A nanobody against a DUF2922 domain-containing protein from Synergistales

A phenylalanine flanked by two isoleucines makes a conspicuously hydrophobic loop on the target, a DUF2922 domain-containing protein from Synergistales. Beside it, a helix and a stretch of strand complete the site for a 126-residue nanobody. Every complex described here is a computer model, and every outcome is a prediction rather than a measurement.

Target sequence: MKTLRLKFGTADGKNRTLSLRYARQDATEEEVRTAMQAIIDNNIFIKGLVSILGAELVETSVTTLIEE

Starting nanobody: QVQLVESGGGLVQPGGSLRLSCAASGSTYVYLLVGWYRQAPGKQRELVAHIESDGDTDYADSVKGRFTISRDNAKNTVYLQMNSLKPEDTAVYYCNEYGFIFGGGSARLVSGNASWGQGTQVTVSS

Structure prediction before any mutation:
């Protein structure tokens, strides 16, 4: 399970990061940029998101060394 | 597709309280948020509150301090607790879930209530 972190500029000049649970193996820049632009264009948040500032795909892995 | 069922509306006096429920029945999307909307007669539908997948919330100025959105993950249900109700809160209330389908070098925004079904009526009257 990965987390897709999306960073936006807000209409009031601040920023906001959204964290999405992302079950897919990979994401391309084009896919993520398209999603972020759709969020902006459809005004689905109360505080307006107006610009794309960045995105990260975060993965945590666990290697079990001892299992009793 | 996600199926959303709103409930909990009713008739209350000014100053009263109601709790609306939005039960989801499944999703194959990358989940983004659930929002509560309302539409009064002769007015446009407005977003009053939303809760994101990480639990962050936001509210329209007209309801801040009176409404609280929350999620019970075990029941896959989102609630809108409405306190100190006013006649201007009278409307049909709808919930909607947004998410994305990724693939093919693109992403598509999807909505669980794209047709804006029946909703739940809230009436605040003396």

Residues are numbered sequentially along each chain, not by an antibody convention. The loop residue is the target's Phe45, and in the starting model it meets the nanobody's Leu32, Leu33, Leu47, His50 and Glu52. The nanobody's CDR2 also reaches the target strand at Arg16 and Ser19, while CDR3 lies along the helix from Glu31 to Asn42. Every substitution is in the nanobody, and each mutant is made from, and compared with, the best design so far.

Mutant 1. With glutamine in place of Phe102 in CDR3, the design is inferior by the score. The phenylalanine packs against the target's Leu4, Tyr22, Arg24, Glu31 and Ala35, and its backbone hydrogen-bonds to Arg24. Glutamine only grazes Tyr22 and Arg24, which suggests that a flexible polar chain cannot fill the space between strand and helix as the ring does. The starting design stays.

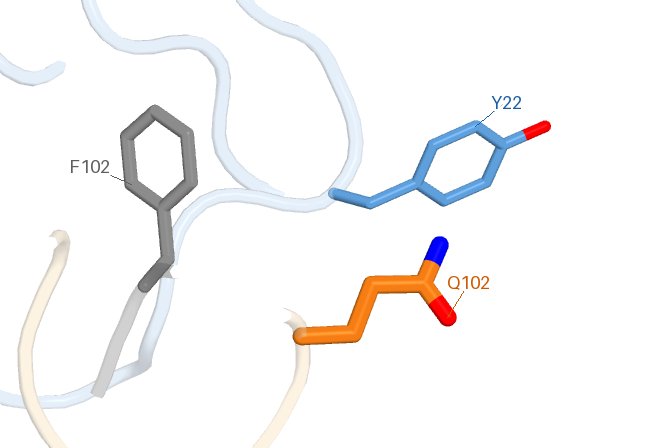
Glutamine in place of Phe102 near target Tyr22, with the old binder laid onto the new pose; the old side chain is gray, the new one orange and target residues blue. Dashes in these pictures mark polar contacts in a single prediction; the discussion ignores those that don't recur across predictions.

Mutant 2. Asparagine in place of Tyr59 in CDR2 and tyrosine in place of Leu109 in CDR3 give an inferior score and are dropped. Position 59 hardly reaches target Ile46 with either side chain. Tyr109 keeps the contact with target Asn42 and adds Ala38, but the nanobody's Phe100 loses Ala38, Leu32 loses Phe45, and Phe102 loses its hydrogen bond. The larger ring may be displacing its neighbors, though neither substitution is tested alone.

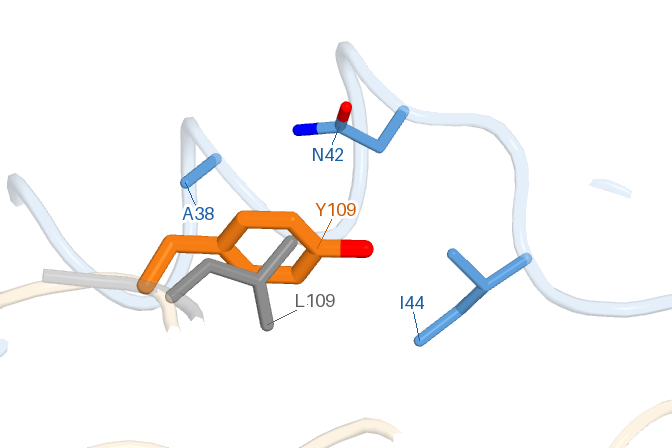
Tyrosine in place of Leu109, with target Ala38, Asn42 and Ile44.

Mutant 3. Valine in place of Glu52 in CDR2, together with tryptophan in place of Gly103 in CDR3, leaves the score about level. Valine still packs against target Phe45 but cannot form the salt bridge to Arg16. The nanobody's Asp56 takes over that pairing, which may offset the loss. Tryptophan, for all its size, only skims target Arg24 and Glu31, as the glycine does. Neither substitution is kept.

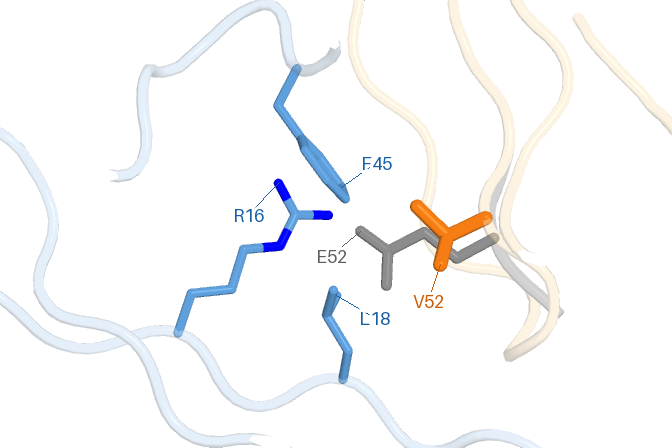
Valine in place of Glu52, with target Arg16, Leu18 and Phe45.

Mutant 4. The design with methionine in place of Val34 in CDR1 and glycine in place of Ser106 in CDR3 is inferior by the score. Position 34 has no consistent target contact before or after, and position 106 is marginal to the helix in both forms. Elsewhere, the nanobody's Leu32 parts from target Phe45 and Phe102 loses its hydrogen bond. Any effect seems indirect, perhaps through internal packing or a looser CDR3. The starting design stands.

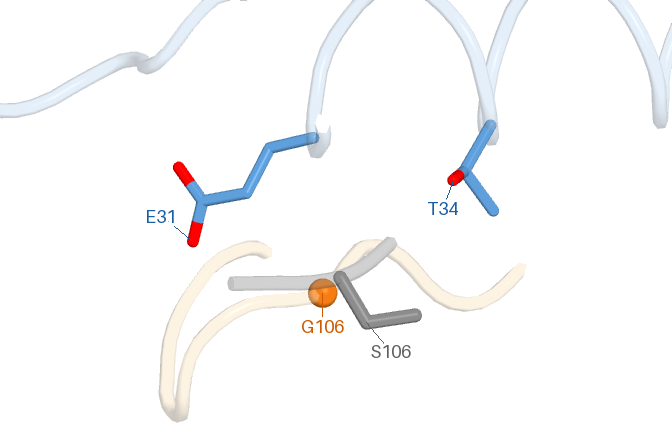
Glycine in place of Ser106, with target Glu31 and Thr34.

Mutant 5. Threonine in place of Phe100 and asparagine in place of Phe102, both in CDR3, make a design that is far inferior by the score, and it is discarded. Phe100 normally covers Ala35, Ala38 and Ile39 on the target helix, with Phe102 alongside. Without the two rings, the nanobody cannot be placed reliably on the target. Small polar side chains probably leave too much of this nonpolar surface uncovered.

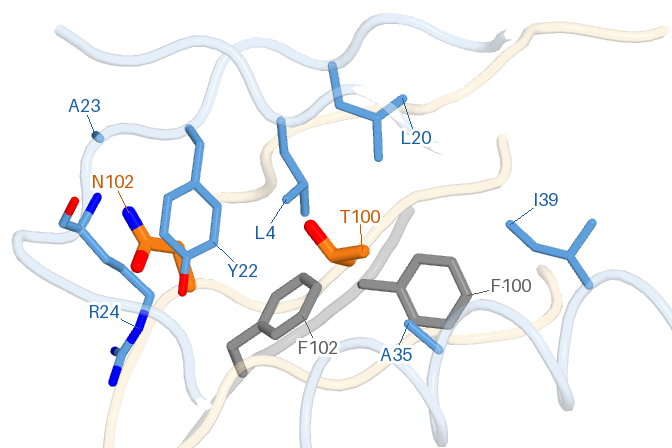
Threonine in place of Phe100 and asparagine in place of Phe102, laid onto the earlier design's pose, with target residues including Leu20, Tyr22, Ala35 and Ile39.

Mutant 6. Lysine in place of Tyr31 in CDR1 and glutamine in place of Asp54 in CDR2 prove superior by the score. Position 31 merely brushes target Leu20 either way. Glutamine, longer than aspartate and uncharged, packs against target Ser19, which the aspartate scarcely reaches, although the nanobody's Leu32 loses Leu20. The added reach is a plausible reason for the gain, but the two substitutions are not separated. Both are carried forward.

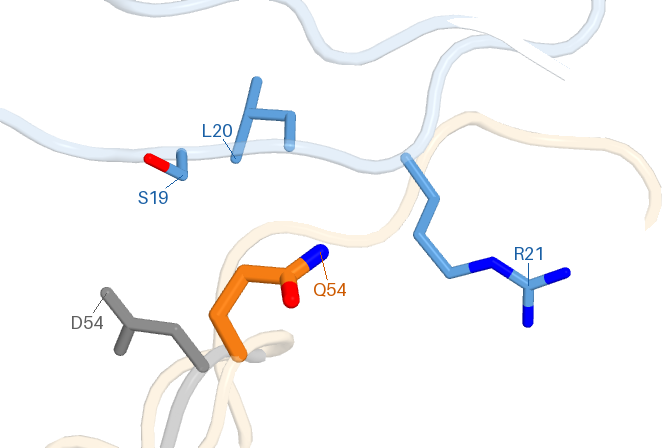
Glutamine in place of Asp54, with target Ser19, Leu20 and Arg21.

Mutant 7. Serine in place of Phe100 is far inferior by the score. It gives up all of the ring's packing against target Ala35, Ala38 and Ile39, and makes only a glancing contact with Leu20. The nanobody's Leu109 picks up Ala38 and Ile39, and Asp58 gains a salt bridge to target Lys47, without making up the difference. This single substitution points to a need for nonpolar bulk at position 100. Mutant 6 remains the best design so far.

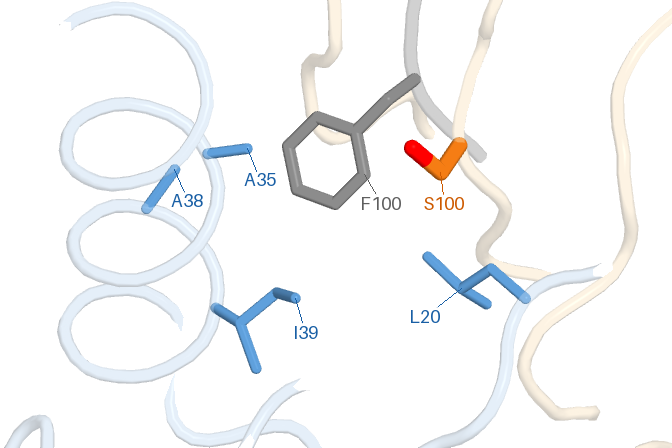
Serine in place of Phe100, with target Leu20, Ala35, Ala38 and Ile39.

Mutant 8. Phenylalanine in place of Lys31 and aspartate in place of Gln54 return an inferior score, so neither is adopted. Phe31 finds no lasting contact, and the restored aspartate leaves target Ser19 and only just approaches Arg16. The whole nanobody shifts, with its Val30 losing target Leu20 and Tyr22, and its Leu32 trading Ile39 for Leu18. The result fits a useful role for Gln54, but position 31 again changes with it.

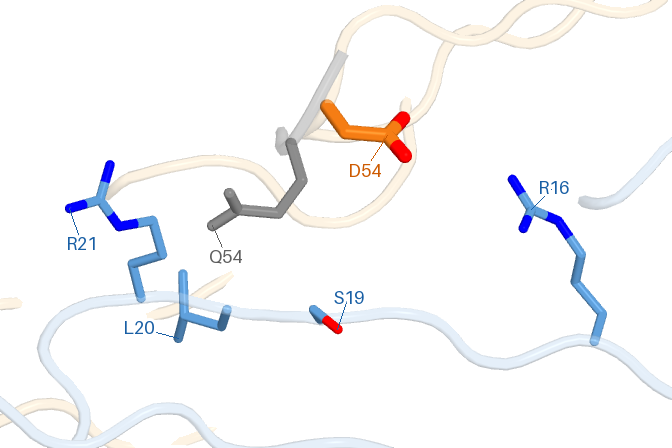
Aspartate in place of Gln54, with target Arg16, Ser19, Leu20 and Arg21.

Mutant 9. With methionine in place of His50 in CDR2 and arginine in place of Phe102, the score is far inferior, and the pair is dropped. No dependable binding geometry emerges. His50 normally packs against target Phe45 and Ile46 and hydrogen-bonds to the Ile46 backbone, a bond methionine is ill suited to make. Arginine would put a positive charge near target Arg24 while removing the phenyl ring. Either could be responsible.

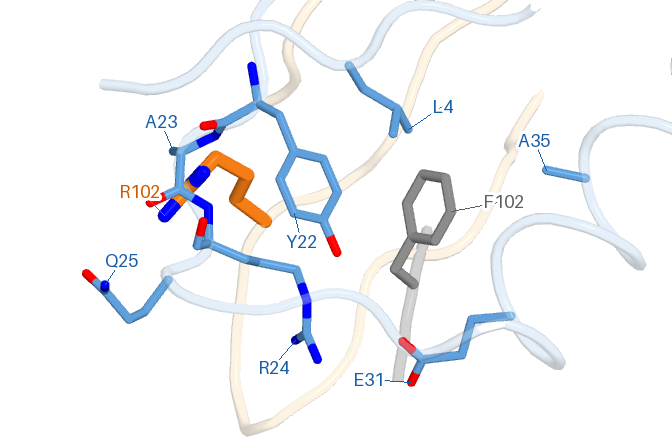
Arginine in place of Phe102, laid onto the earlier design's pose, with target residues including Tyr22, Arg24, Glu31 and Ala35.

Mutant 10. Threonine in place of Ser53 and threonine in place of Tyr59, both in CDR2, are about even by the score with the best design so far. The serine's hydrogen bond to the backbone of target Ser19 fades to a faint contact, and position 59 stays at the fringe of target Ile46. In this combination, neither the bond nor the ring appears essential. Mutant 6 is retained.

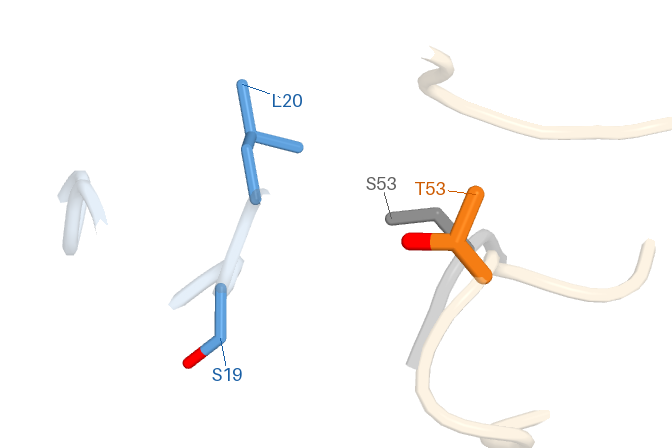
Threonine in place of Ser53, with target Ser19 and Leu20.

Mutant 11. Tyrosine in place of Gly105 in CDR3 leaves the design far inferior by the score. The glycine backbone hydrogen-bonds to target Glu31, whereas tyrosine hardly meets that residue. The nanobody's Phe100 also loses Ala38, Phe102 loses Ala35, and Ser53 loses its hydrogen bond. Glycine may allow a backbone shape or close approach to the helix that a large side chain prevents, and it stays.

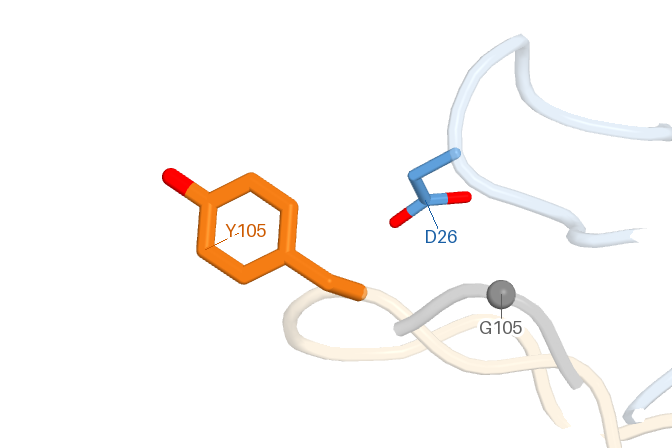
Tyrosine in place of Gly105 near target Asp26, with the old binder laid onto the new pose.

Mutant 12. A far inferior score follows from tyrosine in place of Leu32 in CDR1 and arginine in place of Tyr98 in CDR3. Tyr32 gains target Leu18 and Leu20 but lets go of Ile44, while Arg98 still lies against Ile44. The nanobody's Glu52, Phe100 and Phe102 each lose a packing partner, even as Gln54 and Asp58 form new polar contacts. A bulkier ring and a charge may both sit poorly on this hydrophobic patch. Neither goes forward.

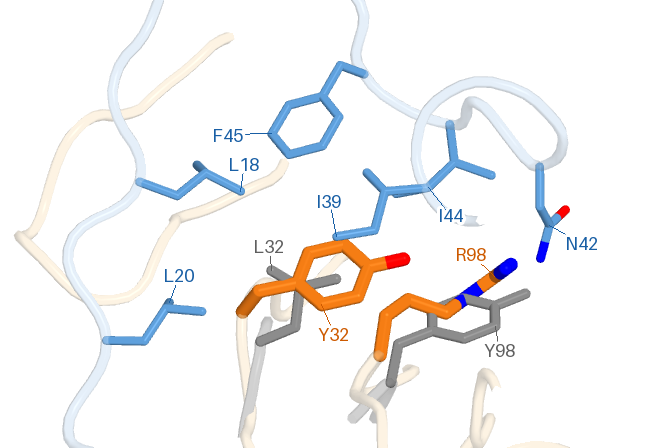
Tyrosine in place of Leu32 and arginine in place of Tyr98, with target Leu18, Leu20, Ile39, Asn42, Ile44 and Phe45.

Mutant 13. Phenylalanine in place of Tyr98 and leucine in place of Phe100 yield a design that is superior by the score. Phe98 keeps the packing against target Ile44 without the hydroxyl. Leu100 holds target Ala35 and Ile39 but not Ala38, so this position evidently need not be aromatic. The nanobody's Leu32 regains Leu20 while losing Ile44 and Phe45. The contacts do not clearly explain the gain or assign it to either substitution. This becomes the best design so far.

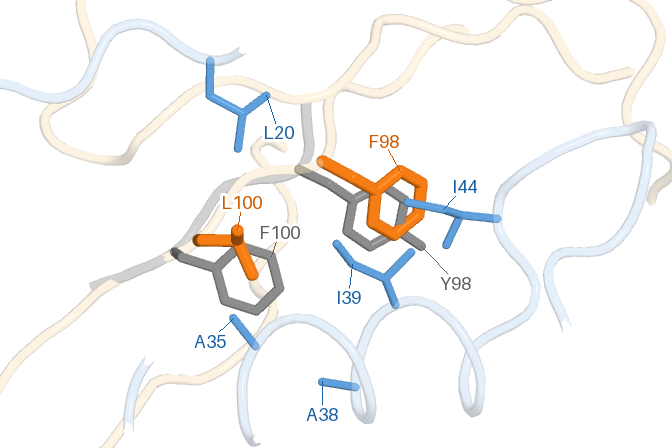
Phenylalanine in place of Tyr98 and leucine in place of Phe100, with target Leu20, Ala35, Ala38, Ile39 and Ile44.

Mutant 14. The pairing of phenylalanine in place of Leu33 in CDR1 with valine in place of Leu109 is far inferior by the score and is set aside. Phe33 meets target Ile44 and Phe45 just as leucine does. Val109 keeps target Asn42 and trades Ile44 for Ala38 and Ile39, while the nanobody's Phe102 loses its hydrogen bond to Arg24. These modest differences hardly account for so large a drop.

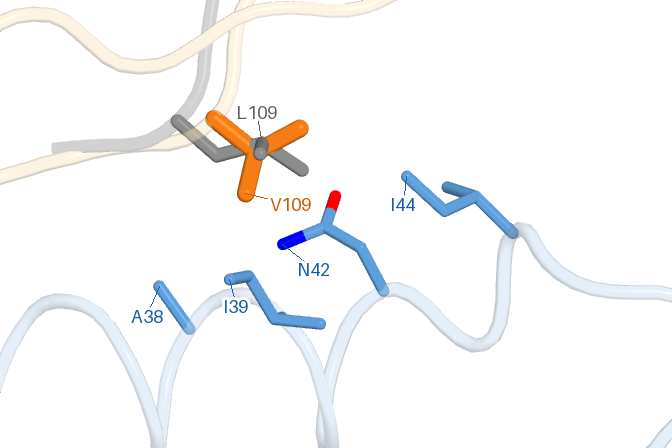
Valine in place of Leu109, with target Ala38, Ile39, Asn42 and Ile44.

Mutant 15. Isoleucine in place of Leu32 is superior by the score. In mutant 13, leucine packs against target Leu20 and Ile39; isoleucine keeps both and adds Ile44 and Phase-matched neighbor Phe45. The two side chains are the same size, so the gain probably comes from shape: branching closer to the backbone seems to let one residue span strand, helix and loop. Ile32 is carried forward.

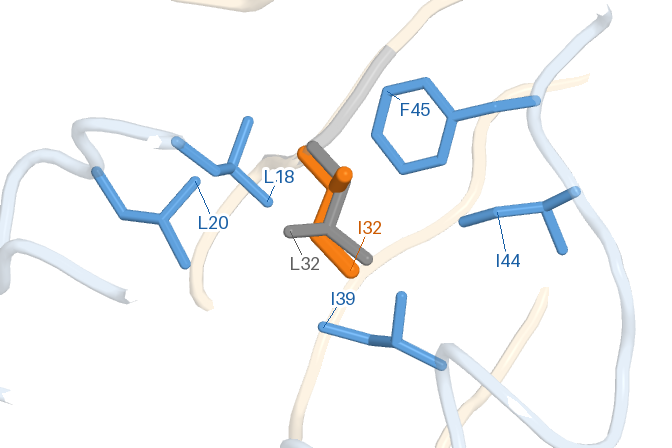
Isoleucine in place of Leu32, with target Leu18, Leu20, Ile39, Ile44 and Phe45.

Mutant 16. Tyrosine in place of Phe102 and glutamine in place of Gly105 produce a far inferior score. Tyr102 retains target Tyr22 but loses Arg24, Glu31 and Ala35, and the nanobody's Ala107 also leaves Ala35. Gln105 only grazes target Glu31, much as the glycine does by this stage. The hydroxyl may not fit, or a side chain at 105 may distort CDR3; both positions have also fared poorly when changed alone. Mutant 15 stays.

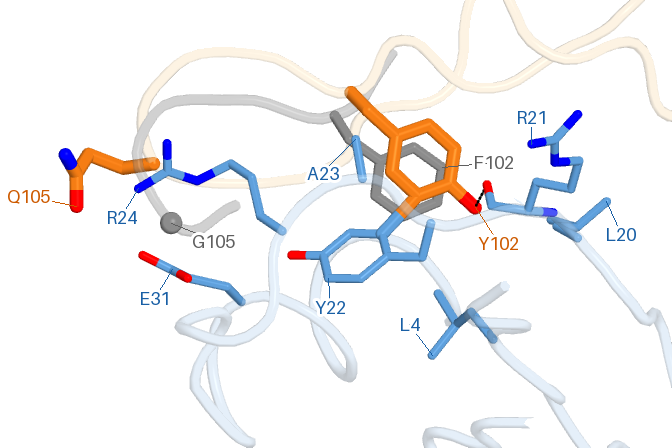
Tyrosine in place of Phe102 and glutamine in place of Gly105, with the old binder laid onto the new pose and target residues including Tyr22, Arg24 and Glu31.

Mutant 17. With methionine in place of Leu33 and arginine in place of Ser106, the score is essentially unchanged. Methionine preserves the packing against target Ile44 and Phe45. Arginine reaches target Thr34, which also gains a hydrogen bond with the backbone of the nanobody's Ala107. Meanwhile Leu100 loses target Ile39 and Leu109 loses Ile44, so gains and losses may cancel. The pair is not kept.

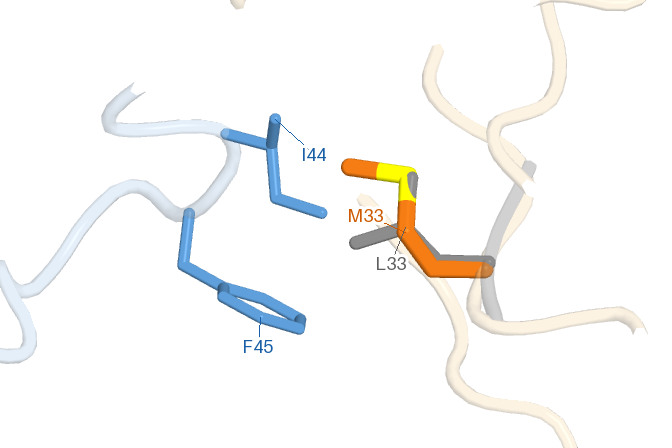
Methionine in place of Leu33, with target Ile44 and Phe45.

The best design overall is mutant 15, which carries Lys31, Ile32, Gln54, Phe98 and Leu100. It is far superior to the starting design by the score, and its interface is predicted with confidence.

Final nanobody: QVQLVESGGGLVQPGGSLRLSCAASGSTYVKILVGWYRQAPGKQRELVAHIESQGDTDYADSVKGRFTISRDNAKNTVYLQMNSLKPEDTAVYYCNEFGLIFGGGSARLVSGNASWGQGTQVTVSS

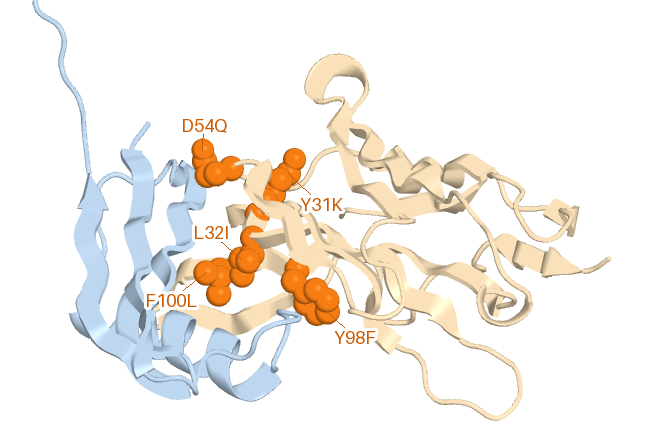
The whole final complex, with the target in pale blue, the nanobody in pale orange and the side chains that differ from the start as orange spheres.

For this target, the predictions favor a closely fitted nonpolar surface over Leu20, Ala35, Ile39, Ile44 and Phe45. In the nanobody, that means isoleucine at 32 to link strand, helix and loop, a leucine-sized hydrophobe at 33, phenylalanine at 98 against target Ile44, and leucine or phenylalanine at 100 against the helix. Position 102 does best as phenylalanine, among target Tyr22, Arg24, Glu31 and Ala35, and positions 105 and 109 do best as glycine and leucine. On the CDR2 side, the favored design keeps His50 bonded to the target's Ile46 backbone, glutamine at 54 against Ser19, and acidic residues facing Arg16 and Lys47, though none of these is tested alone.

The models argue most directly against a small polar residue at nanobody position 100, a polar replacement at 102 and a bulky side chain at 105. With less certainty, because they come in pairs, they also disfavor larger rings at 32, 33 and 109 and a charge at 98. Added contacts at the rim do not appear to make up for disturbed packing at the center.